Student: A lysine stands out on a strand of this site, among hydrophobic side chains and acidic helices. The target is a DUF3783 domain-containing protein from Eubacteriales, possibly just one domain of it, and the binder is an antibody Fv.

The target sequence: MELVLYYHPLPLADPSRLRSILAAHGAELRVVSHPQLCRPLGELAGLSGLSVPPSAREYPRPAEPVMVFCGFSRERLDTVLDAFKACGAPAALKAVLTATNQSWSLSRLADELQAERAEIARSLQGGK

The starting Fv: VH: QVQLVQSGAEVKKPGSSVKVSCKASGGTFLDLDISWVRQAPGQGLEYLGYIQPYNGDARYNQKFKGRVTITADKSTSTAYMELSSLRSEDTAVYYCARGALLVDYSGPFAYWGQGTMVTVSS VL: DVVMTQSPLSLPVTLGQPASISCRSSQSLVASEGNTYLYWFQQRPGQSPRRLIYKVSNRYSGVPDRFSGSGSGTDFTLKISRVEAEDVGVYYCMQDSDYPYTFGQGTKLEIK

Modelled complex:
Amino acid sequence: MELVLYYHPLPLADPSRLRSILAAHGAELRVVSHPQLCRPLGELAGLSGLSVPPSAREYPRPAEPVMVFCGFSRERLDTVLDAFKACGAPAALKAVLTATNQSWSLSRLADELQAERAEIARSLQGGK
Amino acid sequence: QVQLVQSGAEVKKPGSSVKVSCKASGGTFLDLDISWVRQAPGQGLEYLGYIQPYNGDARYNQKFKGRVTITADKSTSTAYMELSSLRSEDTAVYYCARGALLVDYSGPFAYWGQGTMVTVSS
Amino acid sequence: DVVMTQSPLSLPVTLGQPASISCRSSQSLVASEGNTYLYWFQQRPGQSPRRLIYKVSNRYSGVPDRFSGSGSGTDFTLKISRVEAEDVGVYYCMQDSDYPYTFGQGTKLEIK
Repeated sequence: MELVLYYHPLPLADPSRLRSILAAHGAELRVVSHPQLCRPLGELAGLSGLSVPPSAREYPRPAEPVMVFCGFSRERLDTVLDAFKACGAPAALKAVLTATNQSWSLSRLADELQAERAEIARSLQGGK
Repeated sequence: QVQLVQSGAEVKKPGSSVKVSCKASGGTFLDLDISWVRQAPGQGLEYLGYIQPYNGDARYNQKFKGRVTITADKSTSTAYMELSSLRSEDTAVYYCARGALLVDYSGPFAYWGQGTMVTVSS
Repeated sequence: DVVMTQSPLSLPVTLGQPASISCRSSQSLVASEGNTYLYWFQQRPGQSPRRLIYKVSNRYSGVPDRFSGSGSGTDFTLKISRVEAEDVGVYYCMQDSDYPYTFGQGTKLEIK
């Protein structure tokens, strides 16, 4: 099942356009709310055995939108990403769900993606 | 934080073996394939193969099958490439490289190690 | 293996002038789903290679827009609209259509 987990930091952000693009390609959009930021990505994606007890701890809110692509082949991912480009989909941190990151919170994923983007930008400026 | 740090330069005799290490920093070692590429002095790039660290499966360029072994150590977040039966033609800089978690940078070779010079001479 | 052939192998260019590098594959790089798996890399002197272009014409994030890729099937071109001093280095095309990855021989771009 091809699924995209979507978090947007702004409460008025409307996911309906993204949902329509994904539905046209046979994929589901699942919105992640702020209270769900403490839950493992795998649980949010519906994988069994990854639930955690409820936590009163407030997780840091990612500062920018995050998309997690679950169950996509490389070819299917490329197709959807091309559709996003053609339709002018909004910018977001985009990653695939993996065996490693399925146990992470979305907040941790966002931190890792932001760090990776910064490292890539540094390497493109000459490396030395 | 995603960096690949390789072991230092080596001088080897023909017929011996070399094992180059590639240590990844950050929490994503298991997520993405680690590839190995070499570059002989004044020459182009030549792909050796890759490993999937999460399961240890490796696939080799057939030109090097039988001489190249690629492994990963999950506990140290380190990949290794071993080349046996060294010849002078194996003198090259050996690079490790991996993909990125960000899909906008997806595909192999997003991050490269600094390279390890291996010199094979008698 | 898919053979990738670049031309020219040496490309001296005056600062501010355009540069064009050709790459030809021994077989079509178009996959059954329609994607064309042709990539361009840059290697500056003394540095590791870095990615410039994926799937023929798409710049990786952070790559200046003076770099552009084009082509189809077996014939591909990398263009630099105005060469800058930091563009000195070797440029490689690469295919990801058939295992293993194979690279062109490289095109050395120099400022004359």

What meets that lysine?

Tutor: Numbering sequentially along each chain, with no antibody scheme, it is target Lys94. In CDR-H3, heavy Asp104 forms a salt bridge with it and heavy Val103 hydrogen-bonds to it backbone to backbone. All structures and binding effects here are computed with a model, not measured.

Student: What happens with heavy aspartate 31 to leucine plus light lysine 55 to asparagine?

Tutor: This candidate is expected to be a far weaker binder than the start, our incumbent. Heavy Asp31 in CDR-H1 hydrogen-bonds to target Thr98 and Thr100, and light Lys55 in CDR-L2 pairs with target Asp82. Leucine cannot make those side-chain bonds and asparagine has no charge, so either could be responsible, but no reliable pose emerges.

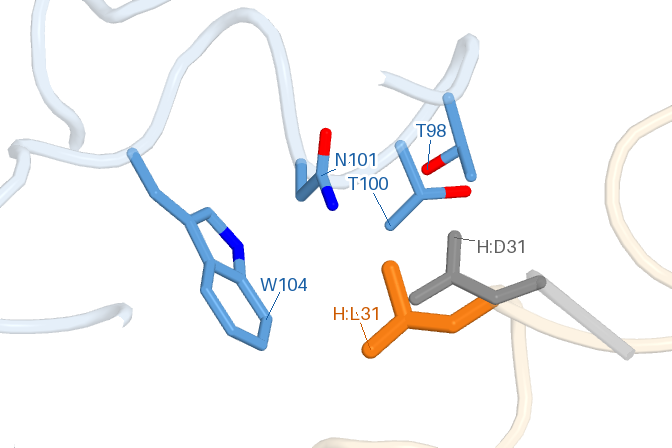
Heavy aspartate 31 to leucine, with the old side chain gray, the new one orange, and target Thr98, Thr100, Asn101 and Trp104 blue. Only one of the repeated predictions is pictured each time, with dashes for its possible hydrogen bonds; the text follows the consensus of the predictions, so the two can differ.

Student: And heavy aspartate 31 to asparagine with heavy valine 103 to isoleucine?

Tutor: The pair underperforms in silico. Heavy Val103 nestles against target Leu77, Leu81, Lys94 and Ala95, where an extra carbon may not fit. However, the new pose is uncertain, and the effects of the two changes cannot be separated.

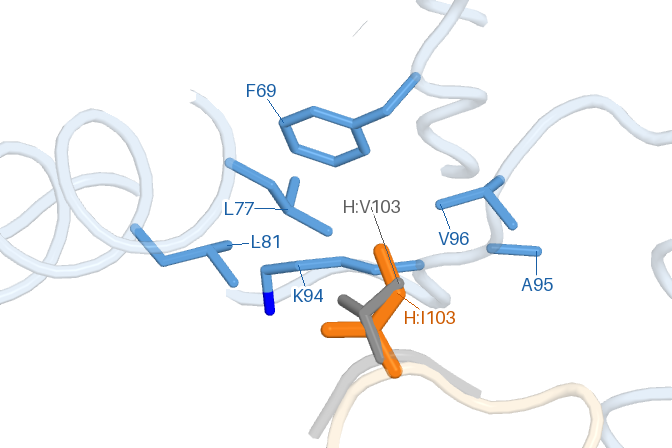
Heavy valine 103 to isoleucine, beside target Leu77, Leu81, Lys94 and Ala95.

Student: What about heavy valine 103 to methionine alone?

Tutor: That is expected to reduce affinity sharply. Methionine is hydrophobic too, but longer and unbranched. Valine's compact, strand-favoring shape probably suits both the space and the backbone pairing with target Lys94, though there is no dependable structure of the variant to confirm this.

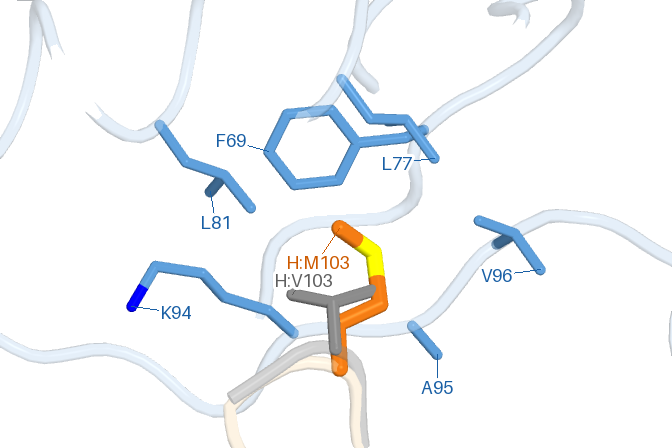
Heavy valine 103 to methionine, among target Phe69, Leu77, Leu81 and Ala95.

Student: How does heavy serine 106 to aspartate fare?

Tutor: It is expected to be a weaker binder, so the start remains the incumbent. This CDR-H3 serine has no consistent target contact, and the variant cannot be placed with confidence. The contacts leave the loss unexplained.

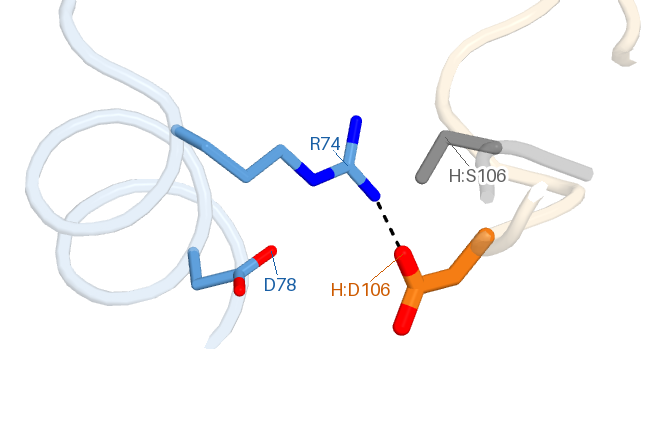
Heavy serine 106 to aspartate, with target Arg74 and Asp78.

Student: Suppose we combine heavy leucine 30 to glycine and heavy aspartate 31 to asparagine?

Tutor: Together they are expected to enhance affinity, and this candidate becomes the incumbent. Heavy Leu30 only grazes target Thr100, whereas glycine hydrogen-bonds to it through the backbone. Heavy Asn31 keeps a hydrogen bond to target Thr98, trades the one to Thr100 for one to Asn101, and still rests against Thr100. Glycine's flexibility may let CDR-H1 settle here, and an amide can both donate and accept hydrogen bonds, but neither change earns the credit alone.

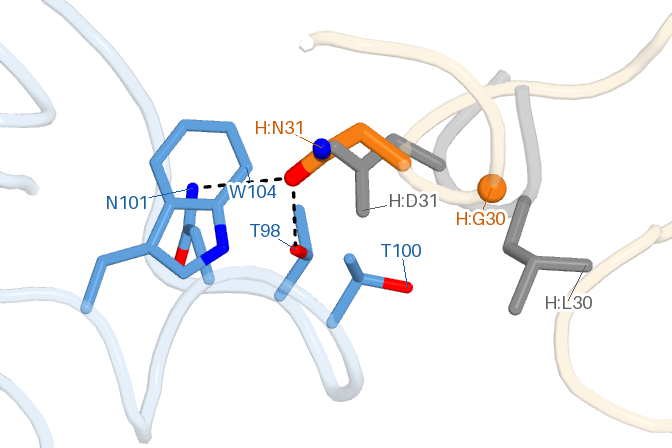
Heavy leucine 30 to glycine and aspartate 31 to asparagine, with target Thr98, Thr100 and Asn101.

Student: On that background, what does light alanine 31 to serine do?

Tutor: It outperforms the incumbent in silico and is carried forward. The CDR-L1 alanine has no stable partner, while serine adds a small hydroxyl and hydrogen-bonds to target Glu75, a plausible source of the gain. Elsewhere, light Tyr37 comes against target Glu75 and heavy Gln1 against target Glu119, while heavy Leu101 loses touch with target Ala95.

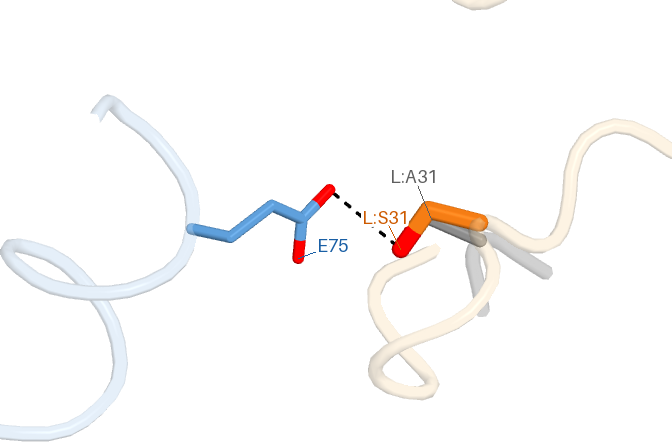
Light alanine 31 to serine, beside target Glu75.

Student: How about heavy aspartate 104 to glutamine with light serine 31 to aspartate?

Tutor: A much weaker binder is expected. Heavy Gln104 gives up the salt bridge to target Lys94 and finds no lasting replacement. Light Asp31 puts a negative charge against target Glu75, where serine offers a hydrogen bond. Lost attraction and added repulsion may both contribute.

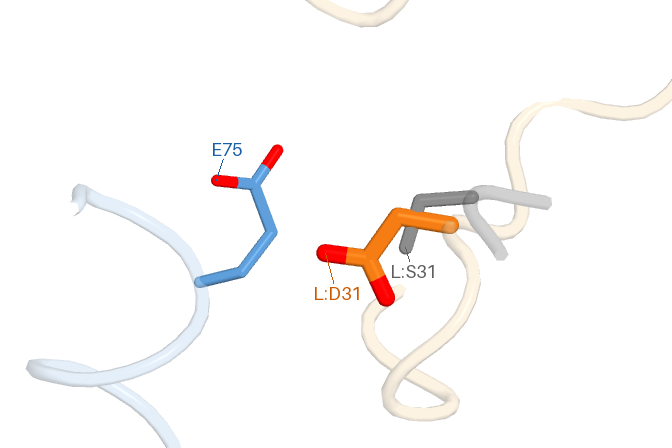
Light serine 31 to aspartate, beside target Glu75.

Student: And light serine 61 to asparagine?

Tutor: Predicted affinity is essentially unchanged, and the incumbent keeps its serine. Either residue at this CDR-L2 position merely brushes target Leu124, so exchanging small polar side chains probably matters little.

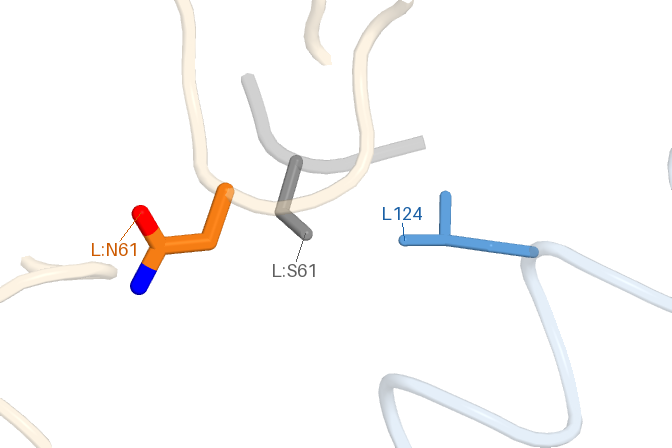
Light serine 61 to asparagine, near target Leu124.

Student: What comes of heavy glycine 27 to serine plus heavy aspartate 104 to threonine?

Tutor: That combination is expected to reduce affinity. In CDR-H1, the backbone hydrogen bond from heavy Gly27 to target Arg108 gives way to a bond from serine to target Glu112. Meanwhile, neutral heavy Thr104 hardly reaches target Lys94. The missing salt bridge is a reasonable suspect, but the exchanged hydrogen bond could matter too.

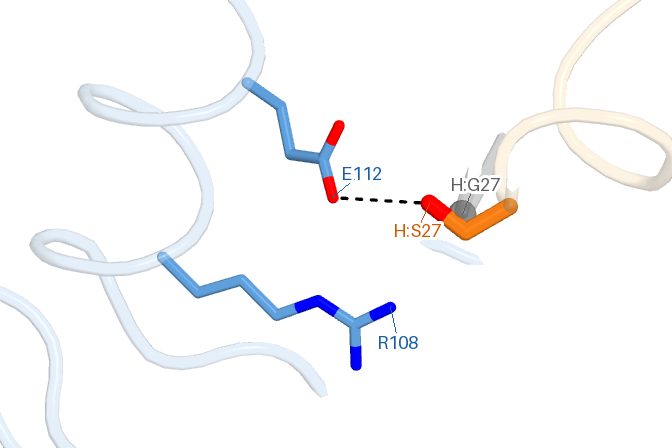
Heavy glycine 27 to serine, with target Arg108 and Glu112.

Student: What about heavy glycine 30 to isoleucine?

Tutor: This candidate underperforms in silico. Isoleucine leans on target Thr100, but glycine's backbone hydrogen bond to that residue disappears. A bulky hydrophobic group seems a poor trade beside this polar patch.

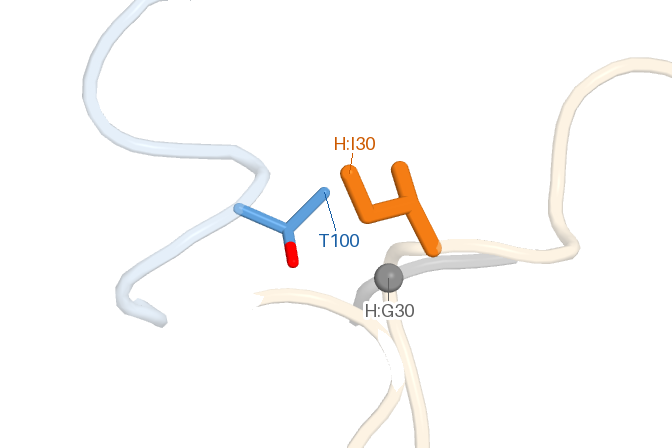
Heavy glycine 30 to isoleucine, beside target Thr100.

Student: And heavy leucine 102 to valine together with heavy aspartate 104 to serine?

Tutor: They are expected to reduce affinity greatly. Heavy Leu102 in CDR-H3 lies along a target helix, touching Leu113, Glu116 and Arg117. The shorter valine retains the first two contacts and the backbone bond to Glu116, but misses Arg117. Heavy Ser104 loses the salt bridge to target Lys94, and heavy Gln1 parts from target Glu119. Both packing and charge pairing diminish, so the blame cannot be assigned to one change.

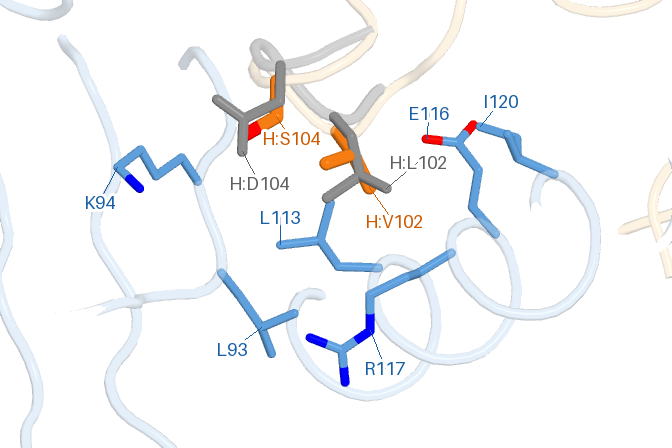
Heavy leucine 102 to valine and aspartate 104 to serine, with target Lys94, Leu113, Glu116 and Arg117.

Student: How does light lysine 55 to arginine compare?

Tutor: It comes out about level in silico and is not adopted. In the incumbent, light Lys55 forms its salt bridge with target Asp78. Arginine's broader charged group reaches both target Asp78 and Asp82, while heavy Gln1 loses contact with target Glu119. An extra salt bridge need not bring a net gain, perhaps because charged groups must shed water to pair.

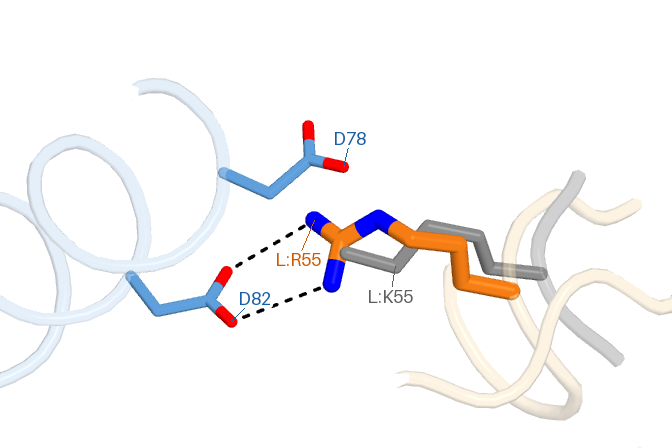
Light lysine 55 to arginine, with target Asp78 and Asp82.

Student: What does heavy tyrosine 54 to leucine do?

Tutor: The result is expected to be a weaker binder. The CDR-H2 tyrosine sits against Ala99 in a target loop, which leucine only skims. The long, flat ring probably covers that small side chain better.

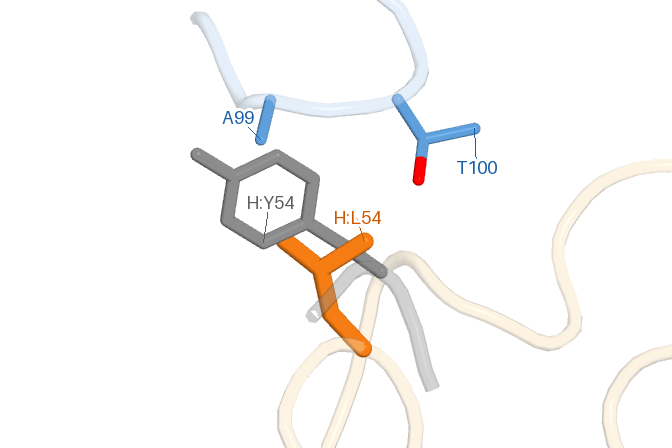
Heavy tyrosine 54 to leucine, near target Ala99 and Thr100.

Student: And light asparagine 35 to aspartate?

Tutor: Little difference in affinity is expected, so the incumbent stands. This CDR-L1 residue loses its hydrogen bond to target Glu75 and brings a negative charge near target Asp78 and Asp82. Light Tyr37 also stops packing against target Glu75, as does heavy Gln1 against target Glu119, while heavy Leu101 regains target Ala95. That looks unfavorable on balance, and the contacts do not explain why it is tolerated.

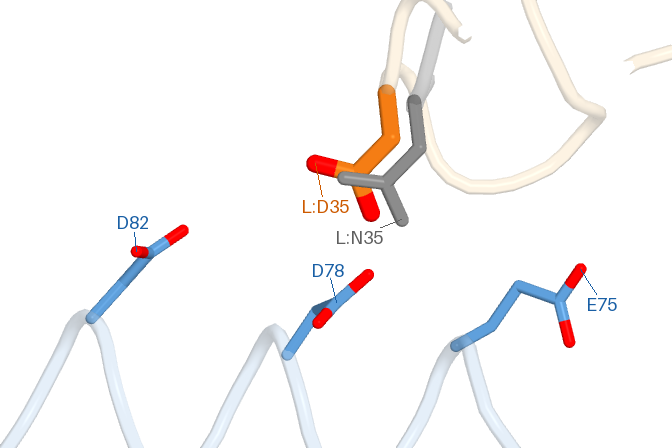
Light asparagine 35 to aspartate, with target Glu75, Asp78 and Asp82.

Student: What happens with heavy valine 103 to aspartate plus light serine 31 to aspartate?

Tutor: In silico, it underperforms by a wide margin. In the incumbent, heavy Val103 fits against target Leu81, Lys94 and Ala95, and light Ser31 bonds to target Glu75. One new carboxylate would face a largely hydrophobic surface and the other a like charge. With no trustworthy pose for the variant, both explanations remain inferences.

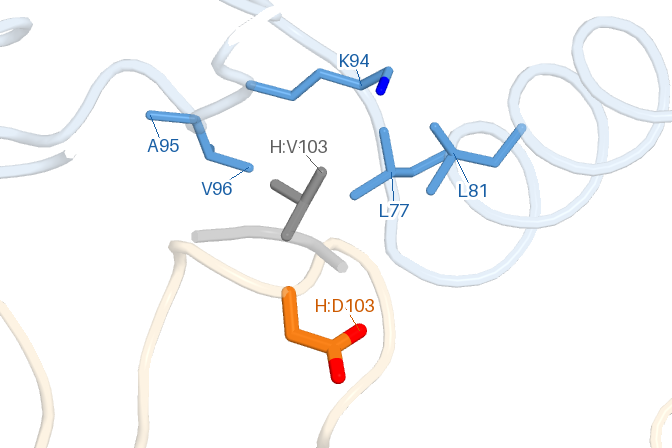
Heavy valine 103 to aspartate, laid onto the incumbent's pose, with target Leu77, Leu81, Lys94 and Ala95.

Student: And heavy glycine 30 to phenylalanine?

Tutor: This change is expected to reduce affinity, and glycine stays. The backbone hydrogen bond to target Thr100 survives, so losing it cannot explain both this result and isoleucine's. Glycine's small size or backbone freedom may be what counts, although the contacts do not show that.

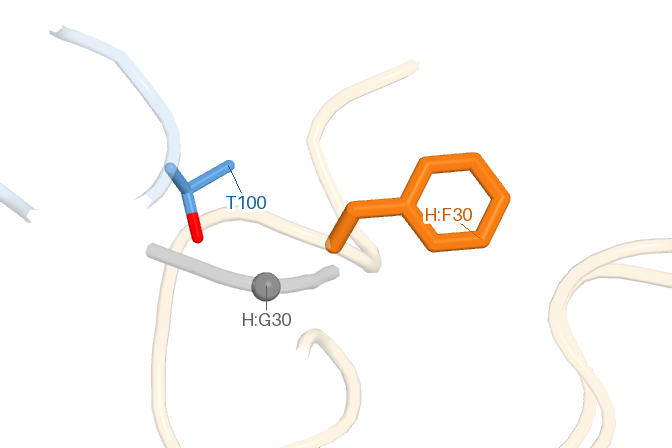
Heavy glycine 30 to phenylalanine, beside target Thr100.

Student: Which design comes out best overall?

Tutor: The one carrying heavy leucine 30 to glycine, heavy aspartate 31 to asparagine and light alanine 31 to serine. It is expected to be a far stronger binder than the start, and its interface is predicted with confidence.

Its sequence: VH: QVQLVQSGAEVKKPGSSVKVSCKASGGTFGNLDISWVRQAPGQGLEYLGYIQPYNGDARYNQKFKGRVTITADKSTSTAYMELSSLRSEDTAVYYCARGALLVDYSGPFAYWGQGTMVTVSS VL: DVVMTQSPLSLPVTLGQPASISCRSSQSLVSSEGNTYLYWFQQRPGQSPRRLIYKVSNRYSGVPDRFSGSGSGTDFTLKISRVEAEDVGVYYCMQDSDYPYTFGQGTKLEIK

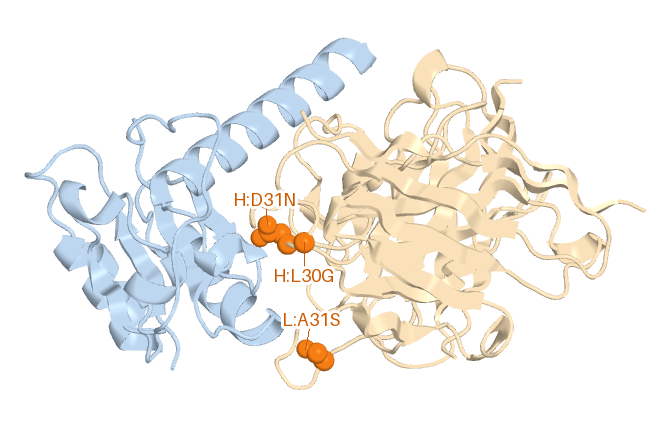
The whole final complex, with the target pale blue, the binder pale orange, and side chains that differ from the start as orange spheres.

Student: So what does this target want from a binder?

Tutor: The predictions favor a CDR-H3 that grips both the target's Lys94 strand and its Glu116 helix. That means compact valine at heavy 103, probably supported by aspartate at heavy 104 for the salt bridge and leucine at heavy 102 for reach, though those two are only ever changed alongside something else.

Around that core, they favor glycine at heavy 30 with asparagine at heavy 31 against target Thr98, Thr100 and Asn101, and tyrosine's ring at heavy 54 over target Ala99. Along the target helix bearing Glu75 and Asp78, they favor a small hydrogen-bond donor at light 31 and accept either lysine or arginine at light 55.

They argue against bulk at heavy 30, methionine at heavy 103, leucine at heavy 54 and aspartate at heavy 106. Paired changes also cast doubt on isoleucine or aspartate at heavy 103, neutral residues at heavy 104 and aspartate at light 31. Since aspartate is tolerated at light 35, charge is best judged position by position.